Designing a minibinder against ribosomal protein uL24

The binder covers a surface of bacterial large ribosomal subunit protein uL24 built mostly from strands, where exposed hydrophobic side chains lie among positively charged arginines and lysines. It is a 78-residue minibinder and meets this surface mainly with its third and fourth helices.

Target sequence: MPARIKKGDNVTVLSGKDKGRGGKVLRVYPKDKLLLIEGINLKKRHRRPRKAGEKGSIVQMPAPMPISKVMIQCPNCQKAARVKIKIMDNGEKKRSCKKCEVEF

Starting binder sequence: GPKEELAYTREEFERLSDAEQGRALAEMIARADDYTESSLITLYELGVDFLMKMIDELSDEEVERMEEAYTRLFERLA

A model of the two together, with the target as the first chain:
Amino acid sequence: MPARIKKGDNVTVLSGKDKGRGGKVLRVYPKDKLLLIEGINLKKRHRRPRKAGEKGSIVQMPAPMPISKVMIQCPNCQKAARVKIKIMDNGEKKRSCKKCEVEF
Amino acid sequence: GPKEELAYTREEFERLSDAEQGRALAEMIARADDYTESSLITLYELGVDFLMKMIDELSDEEVERMEEAYTRLFERLA
């Protein structure tokens, strides 16, 4: 079955700390049902200052996240939308936006 | 040769002491080339979780070393 979300798509996060934010898909892990999104799902903690008077620091590490927590952002209408697979006259498969029906 | 799964499941790893977790992560990261992609994803997640859990108990040198190791592992995944 063709993947609905591909590297290079823009996606919107549906739940969690990044809900409502989005970014470009950098990589998809189909077997694990995960993807990596630019600037999204950063694990971070503030580290205590080591000495009196010093600022603490922030440690950040990006992480892949479940594909189920995102939705494709349609490049035409700029809205998060489900897609349907359309079979073209030449047999090729295309994604179409369920909201505006434009293919992409 | 065929790629391997991690030496520990998540449950097995979580039952280890903090010191044992640190050693297990170091050993598994040293063998990163032997693991499947799914195992590398899990290893990265375990490593990041460990670092975040221990961040105020580790020395600056230990944090820096772990950040470098996990960043290199992430680069394999990205």
């Amino acid at each position: 079955m063709p993947a609905r979300i591909k590297k290079g798509d823009n996606v919107t996060v549906l739940s969690g700390k990044d809900k409502g934010r989005g970014g470009k898909v950098l990589r998809v892990y189909p077997k694990d049902k995960l993807l990596l999104i630019e600037g999204i799902n950063l694990k971070k903690r503030h580290r205590r200052p080591r000495k009196a008077g010093e600022k603490g620091s922030i440690v950040q590490m990006p992480a892949p996240m479940p594909i189920s927590k995102v939705m494709i952002q349609c490049p035409n209408c700029q809205k998060a939308a489900r897609v349907k697979i359309k079979i073209m006259d030449n047999g090729e498969k295309k994604r179409s936006c369920k909201k505006c029906e434009v293919e992409f | 040769g065929p790629k391997e799964e991690l030496a520990y499941t998540r449950e097995e790893f979580e039952r280890l002491s903090d010191a044992e977790q640190g050693r297990a992560l170091a050993e598994m990261i040293a063998r990163a080339d032997d693991y499947t992609e799914s195992s590398l994803i899990t290893l990265y997640e375990l490593g990041v979780d460990f670092l975040m859990k221990m961040i105020d108990e580790l020395s600056d040198e230990e944090v820096e070393r772990m950040e470098e190791a996990y960043t290199r592992l992430f680069e394999r995944l990205a």

All structures and outcomes here are computed predictions, and none comes from an assay. Each mutant is compared with the parent, the best design so far, which at first is the starting sequence.

The binder with S to N at position 38 should bind far less avidly than the parent. S38, in helix 3, hydrogen-bonds to target D32. Asparagine can also donate a hydrogen bond, but its longer side chain may not fit the spacing. The mutant has no reliable modelled position on the target, so this reading rests on the parent's structure.

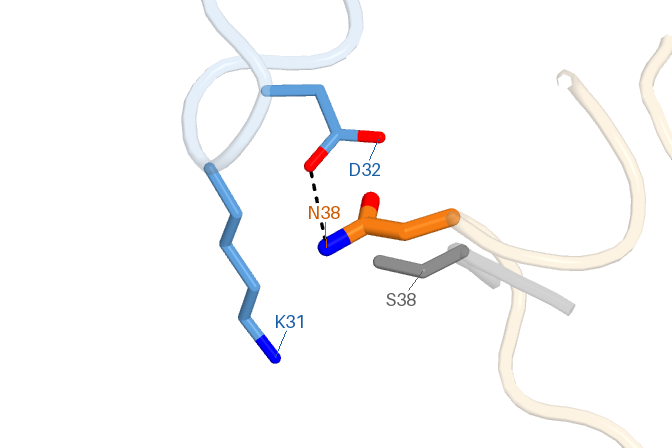
S to N at binder position 38, with the old side chain gray, the new one orange, and target K31 and D32 blue. Only one of the repeated predictions is pictured each time, with dashes for its possible hydrogen bonds; the text follows the consensus of the predictions, so the two can differ.

Changing M to Q at position 52 greatly weakens predicted binding. M52 extends from helix 3 against target K43, R45, V59 and M61, and its backbone hydrogen-bonds to that arginine. The mutant cannot be placed with confidence. Glutamine is about as long as methionine, but its polar amide probably suits this largely nonpolar contact poorly.

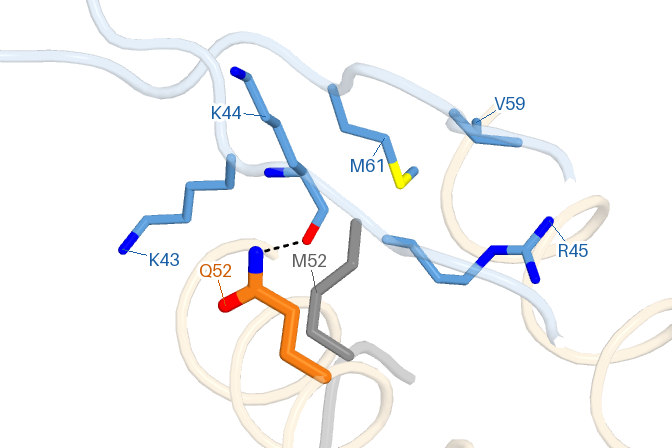
M to Q at binder position 52, beside target K43, R45, V59 and M61.

Think of E to D at position 45 as neutral for predicted binding. E45, in helix 3, only grazes target L34. The shorter aspartate forms a salt bridge with target K43, as binder D49 now does too. These bring no clear benefit, perhaps because exposed charges are already well served by water, and the parent stays.

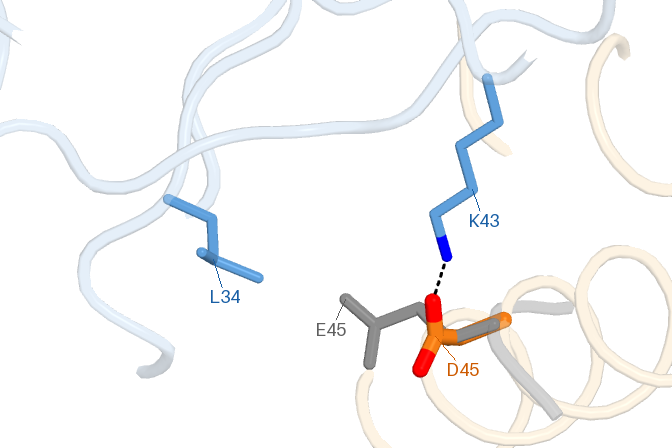
E to D at binder position 45, with target L34 and K43.

With E to F at position 37 and I to W at position 55, the binder is predicted to hold the target far less firmly. In helix 3, E37 pairs with target R27 and rests against Y29, while I55 fits against target R45, R47 and V59. No dependable complex emerges. The lost salt bridge, crowding by tryptophan, or both could be responsible.

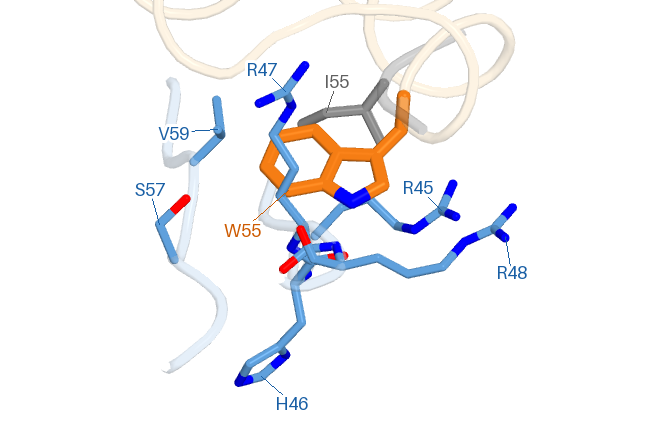
I to W at binder position 55, overlaid on the parent's pose near target R45, R47 and V59.

If K to D at position 53 and D to V at position 60 are made, binding is expected to be much poorer. K53, in helix 3, hardly reaches target R45, but D60, in helix 4, forms salt bridges with target R47 and R50. Valine cannot make those bridges, a plausible cost, though the mutant's placement is uncertain and either mutation could contribute.

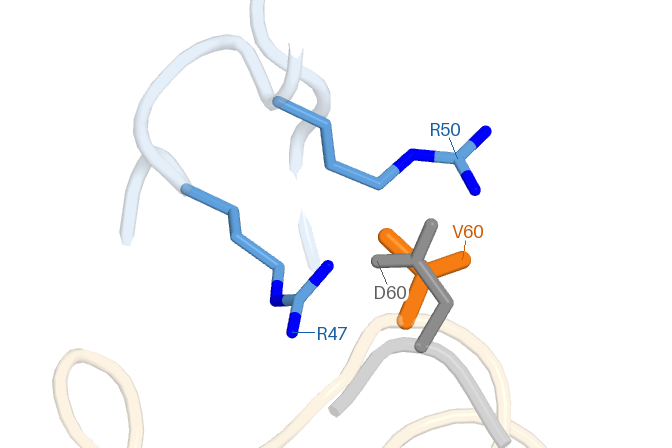
D to V at binder position 60, overlaid on the parent's pose beside target R47 and R50.

The binder with M to D at position 52 should bind far less avidly than the parent. An acid might seem a good partner for target K43 and R45, yet no convincing bound arrangement appears. Together with the glutamine result, this suggests that the site needs nonpolar bulk against target V59, M61 and the carbon stems of the basic residues.

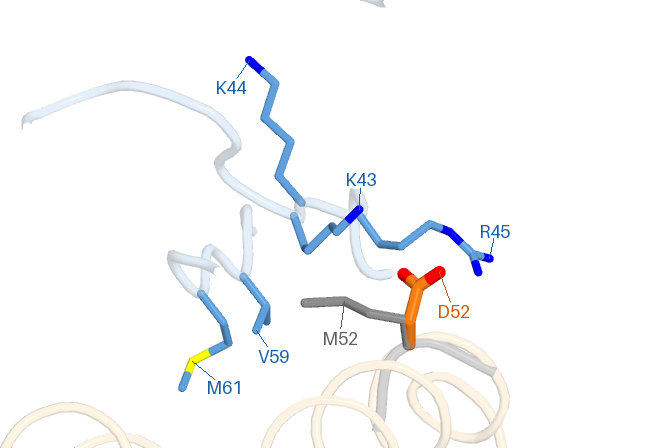
M to D at binder position 52, overlaid on the parent's pose among target K43, R45, V59 and M61.

Combining S to T at position 38 with K to A at position 53 sharply weakens predicted binding. Threonine keeps a hydroxyl for target D32, but its added methyl group may disturb the hydrogen bond. Alanine trims a side chain that only brushes target R45. Without a trustworthy complex or either mutation made alone, the cause stays open.

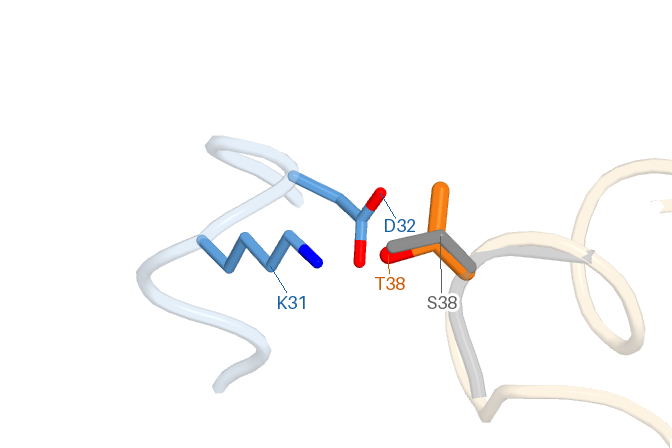
S to T at binder position 38, overlaid on the parent's pose near target K31 and D32.

Think of E to H at position 37 as a large downgrade to predicted binding. E37 sits near the like charge of target D32, so removing the acid might look helpful. However, a mostly neutral histidine is a poor salt-bridge partner for target R27. The mutant has no well-defined placement, and the lost attraction probably outweighs any relief from repulsion.

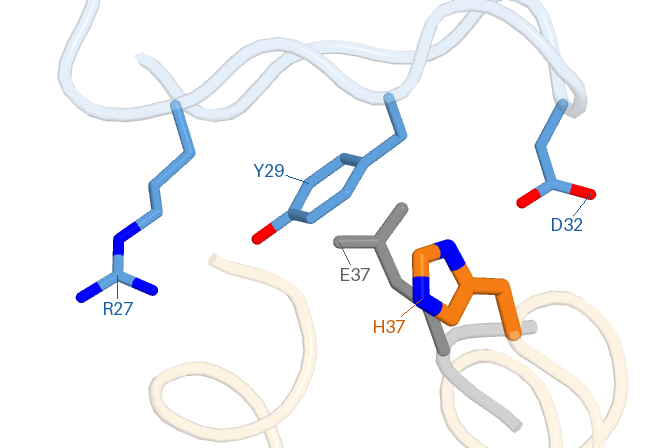
E to H at binder position 37, with target R27, Y29 and D32.

With D to N at position 56, the binder is expected to hold the target much less firmly. D56, late in helix 3, lies against target R48, hydrogen-bonds to its backbone and pairs with its charge. Asparagine preserves the shape but is neutral, which points to the charge as important, although the mutant's own contacts cannot be read reliably.

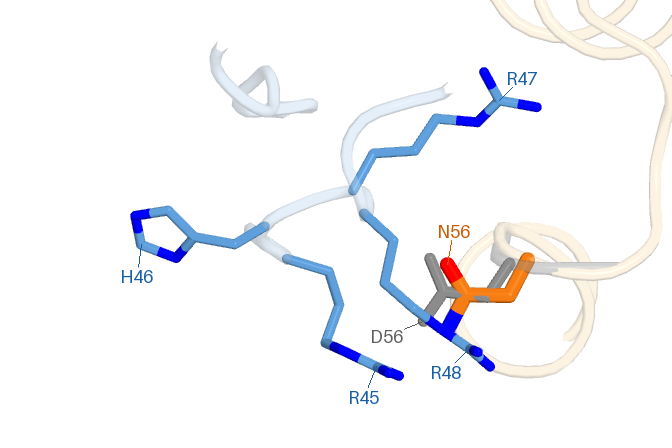
D to N at binder position 56, overlaid on the parent's pose beside target R45, R47 and R48.

If E to F at position 67 is made, binding is predicted to be far poorer. E67, in helix 4, leans on target V59, a seemingly good neighbour for phenylalanine. Yet the mutant finds no dependable position. The rigid ring may be too bulky, but the parent's contacts do not explain so large a loss.

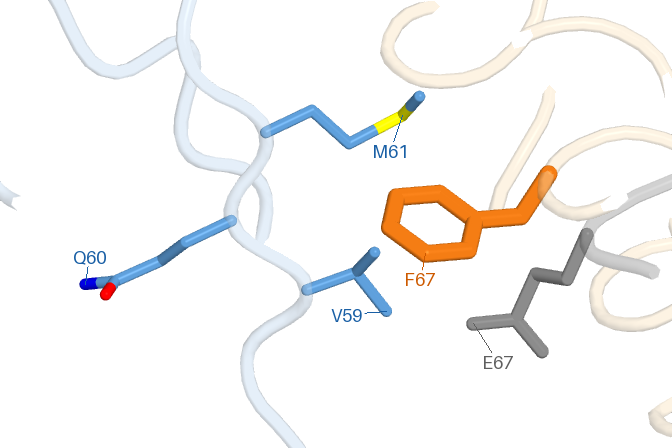
E to F at binder position 67, near target V59, Q60 and M61.

The binder with I to V at position 55 should bind more avidly than the parent. Valine is one carbon smaller, yet keeps the packing against target R45, R47 and V59 and the backbone hydrogen bond to R47. Binder L51 now reaches target V59 too, suggesting that the smaller side chain lets helix 3 settle more snugly. This mutant becomes the parent.

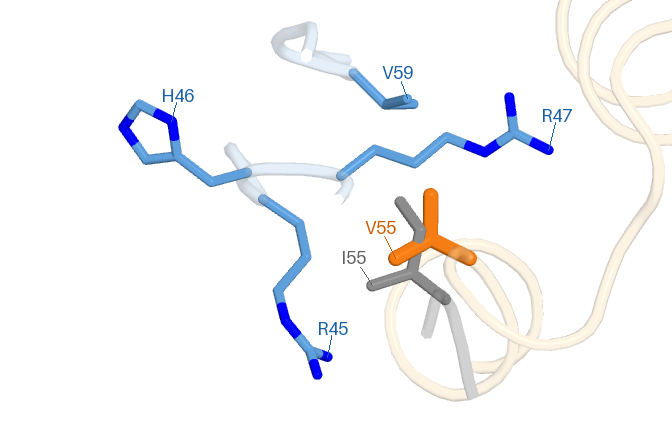
I to V at binder position 55, with target R45, R47 and V59.

Pairing E to K at position 67 with F to A at position 74 improves predicted binding. K67 keeps the contact with target V59 and adds M61, probably through its flexible carbon chain. Further along helix 4, F74 rests on target L36 and P62, whereas alanine only skims L26, R27 and L36.

The surroundings adjust. Binder Y44 now meets target L36, binder E45 meets target P64, and binder E75 gains a backbone hydrogen bond to target K7, while binder L77 loses contacts with target R27 and Y29. Removing the ring may allow this repacking, but neither mutation can be credited alone. Both pass into the new parent.

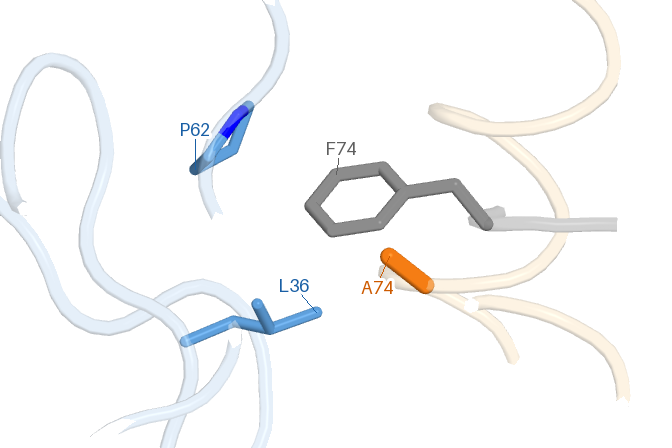
F to A at binder position 74, beside target L36 and P62.

Think of E to D at position 75 as making no real difference to predicted binding. E75, in helix 4, touches target L26 as well as bonding to K7, while aspartate keeps only a faint contact with that lysine. These interactions therefore seem to contribute little, and the parent is retained.

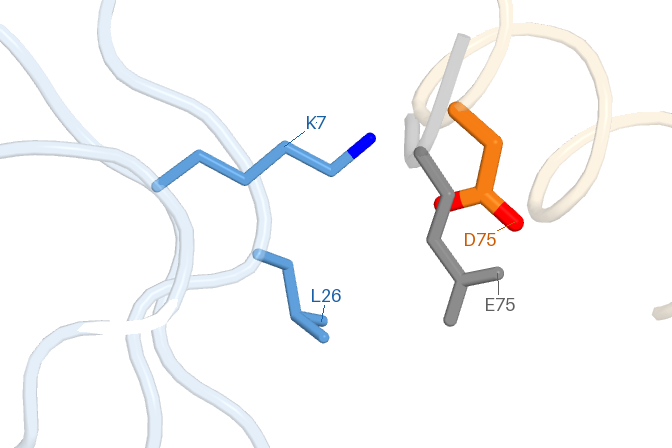
E to D at binder position 75, with target K7 and L26.

With I to V at position 41 and E to Q at position 45, the binder is predicted to hold the target more firmly. In helix 3, I41 lies against target Y29 and L34; valine keeps the tyrosine and trades the leucine for target P64. Q45 touches that proline as the glutamate does, but without a charge, and binder A74 gains a backbone hydrogen bond to target R27. A closer fit or a neutral group beside proline could explain the gain. Both mutations are carried forward.

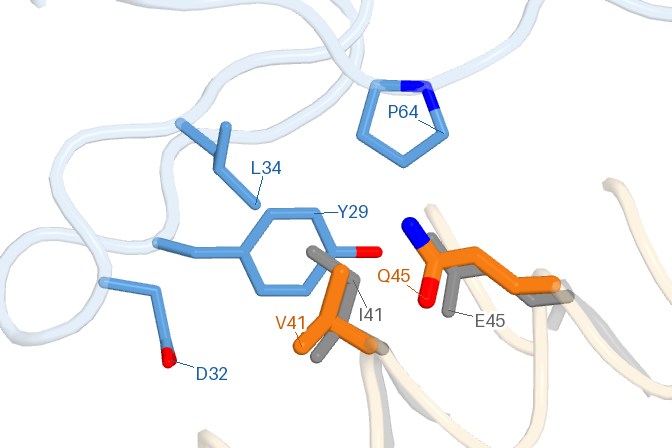
I to V at binder position 41 and E to Q at position 45, with target Y29, D32, L34 and P64.

If V to L at position 41 and M to F at position 52 are made, binding is expected to be comparable. Leucine keeps target Y29 and P64 and adds D32, while phenylalanine keeps methionine's partners except target Q60. Elsewhere, binder S59 and K67 gain contacts as Y44, V48 and L51 lose some. The changes may roughly cancel, and the parent stays.

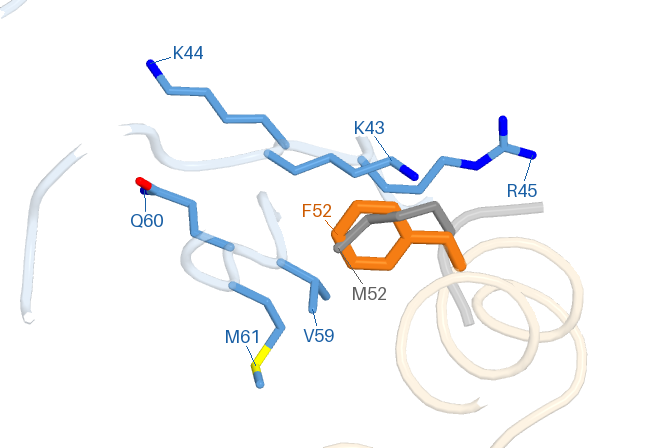
M to F at binder position 52, among target K43, R45, V59, Q60 and M61.

The binder with M to F at position 52 and V to I at position 55 should bind less avidly than the parent. Both positions keep most or all of their partners, and binder S59 and K67 again gain contacts. However, binder V48 leaves target K43, binder L51 leaves target V59, and binder A74 loses its bond to target R27. This fits the earlier preference for valine at position 55, though phenylalanine may add to the crowding.

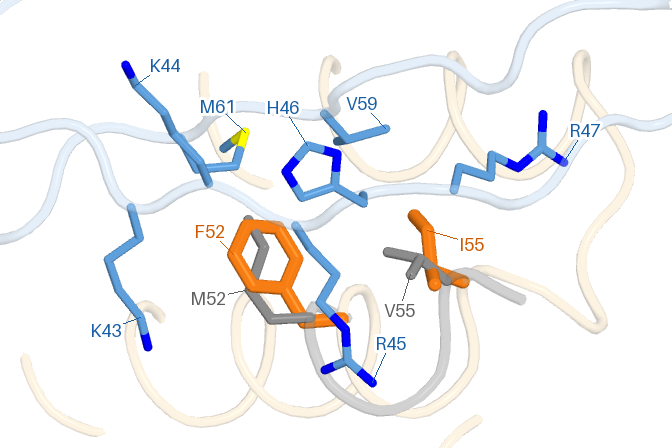
M to F at binder position 52 and V to I at position 55, with target K43, R45, R47, V59 and M61.

Making K to D at position 53 and V to E at position 63 greatly weakens predicted binding. V63, in helix 4, sits against target V59, where a charged group would probably be costly. K53 has little contact with target R45, but every mutant that alters it fares badly, always alongside another mutation, so it cannot be dismissed. The modelled complex is too uncertain to settle the question.

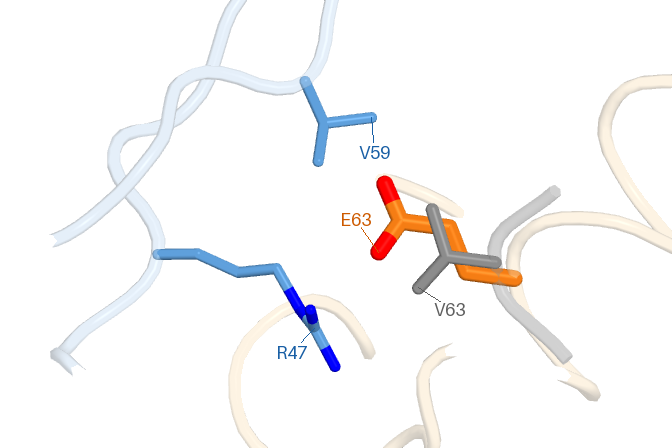
V to E at binder position 63, overlaid on the parent's pose near target R47 and V59.

Think of E to Y at position 37 with D to L at position 49 as a severe downgrade to predicted binding. In this parent, E37 rests on target Y29, and D49, in helix 3, forms a salt bridge with target K43. Leucine cannot keep that bridge, and tyrosine may fit poorly, as the other rings tried at position 37 may. No credible bound structure is available to separate these effects.

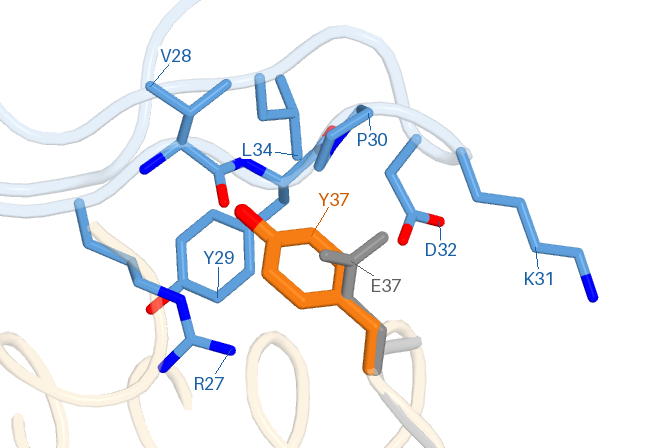
E to Y at binder position 37, overlaid on the parent's pose beside target R27, Y29 and D32.

The best design overall carries I to V at positions 41 and 55, E to Q at position 45, E to K at position 67 and F to A at position 74. It is predicted to bind far better than the starting binder, and its interface is modelled with confidence.

Final binder sequence: GPKEELAYTREEFERLSDAEQGRALAEMIARADDYTESSLVTLYQLGVDFLMKMVDELSDEEVERMKEAYTRLAERLA

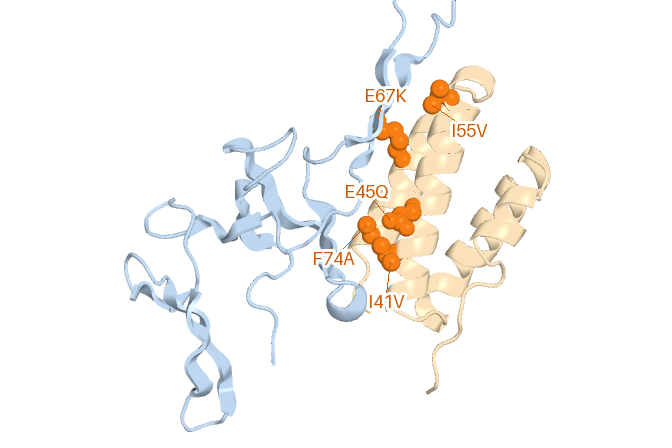
The whole final complex, with the target pale blue, the binder pale orange and the side chains that differ from the start as orange spheres.

The predictions favor a binder whose third helix lays nonpolar side chains over target V59, M61 and the stems of the nearby basic residues. Binder V48, L51, M52 and V55 form this core, supported by V63 and K67 from helix 4, while V41 and Y44 cover the patch around target Y29, L36 and P64. Position 52 appears to need a sizeable hydrophobic residue, and position 55 does best with compact valine. V41 with Q45, and K67 with A74, are favored as pairs.

Around the core, the predictions favor keeping binder S38 for target D32, glutamate at position 37, and aspartates at positions 49, 56 and 60 for target K43, R48 and R47, respectively, though the evidence at 49 and 60 comes only from double mutants. They argue against removing those acids, putting polar groups into the core, or introducing rings at positions 37, 55 and 67.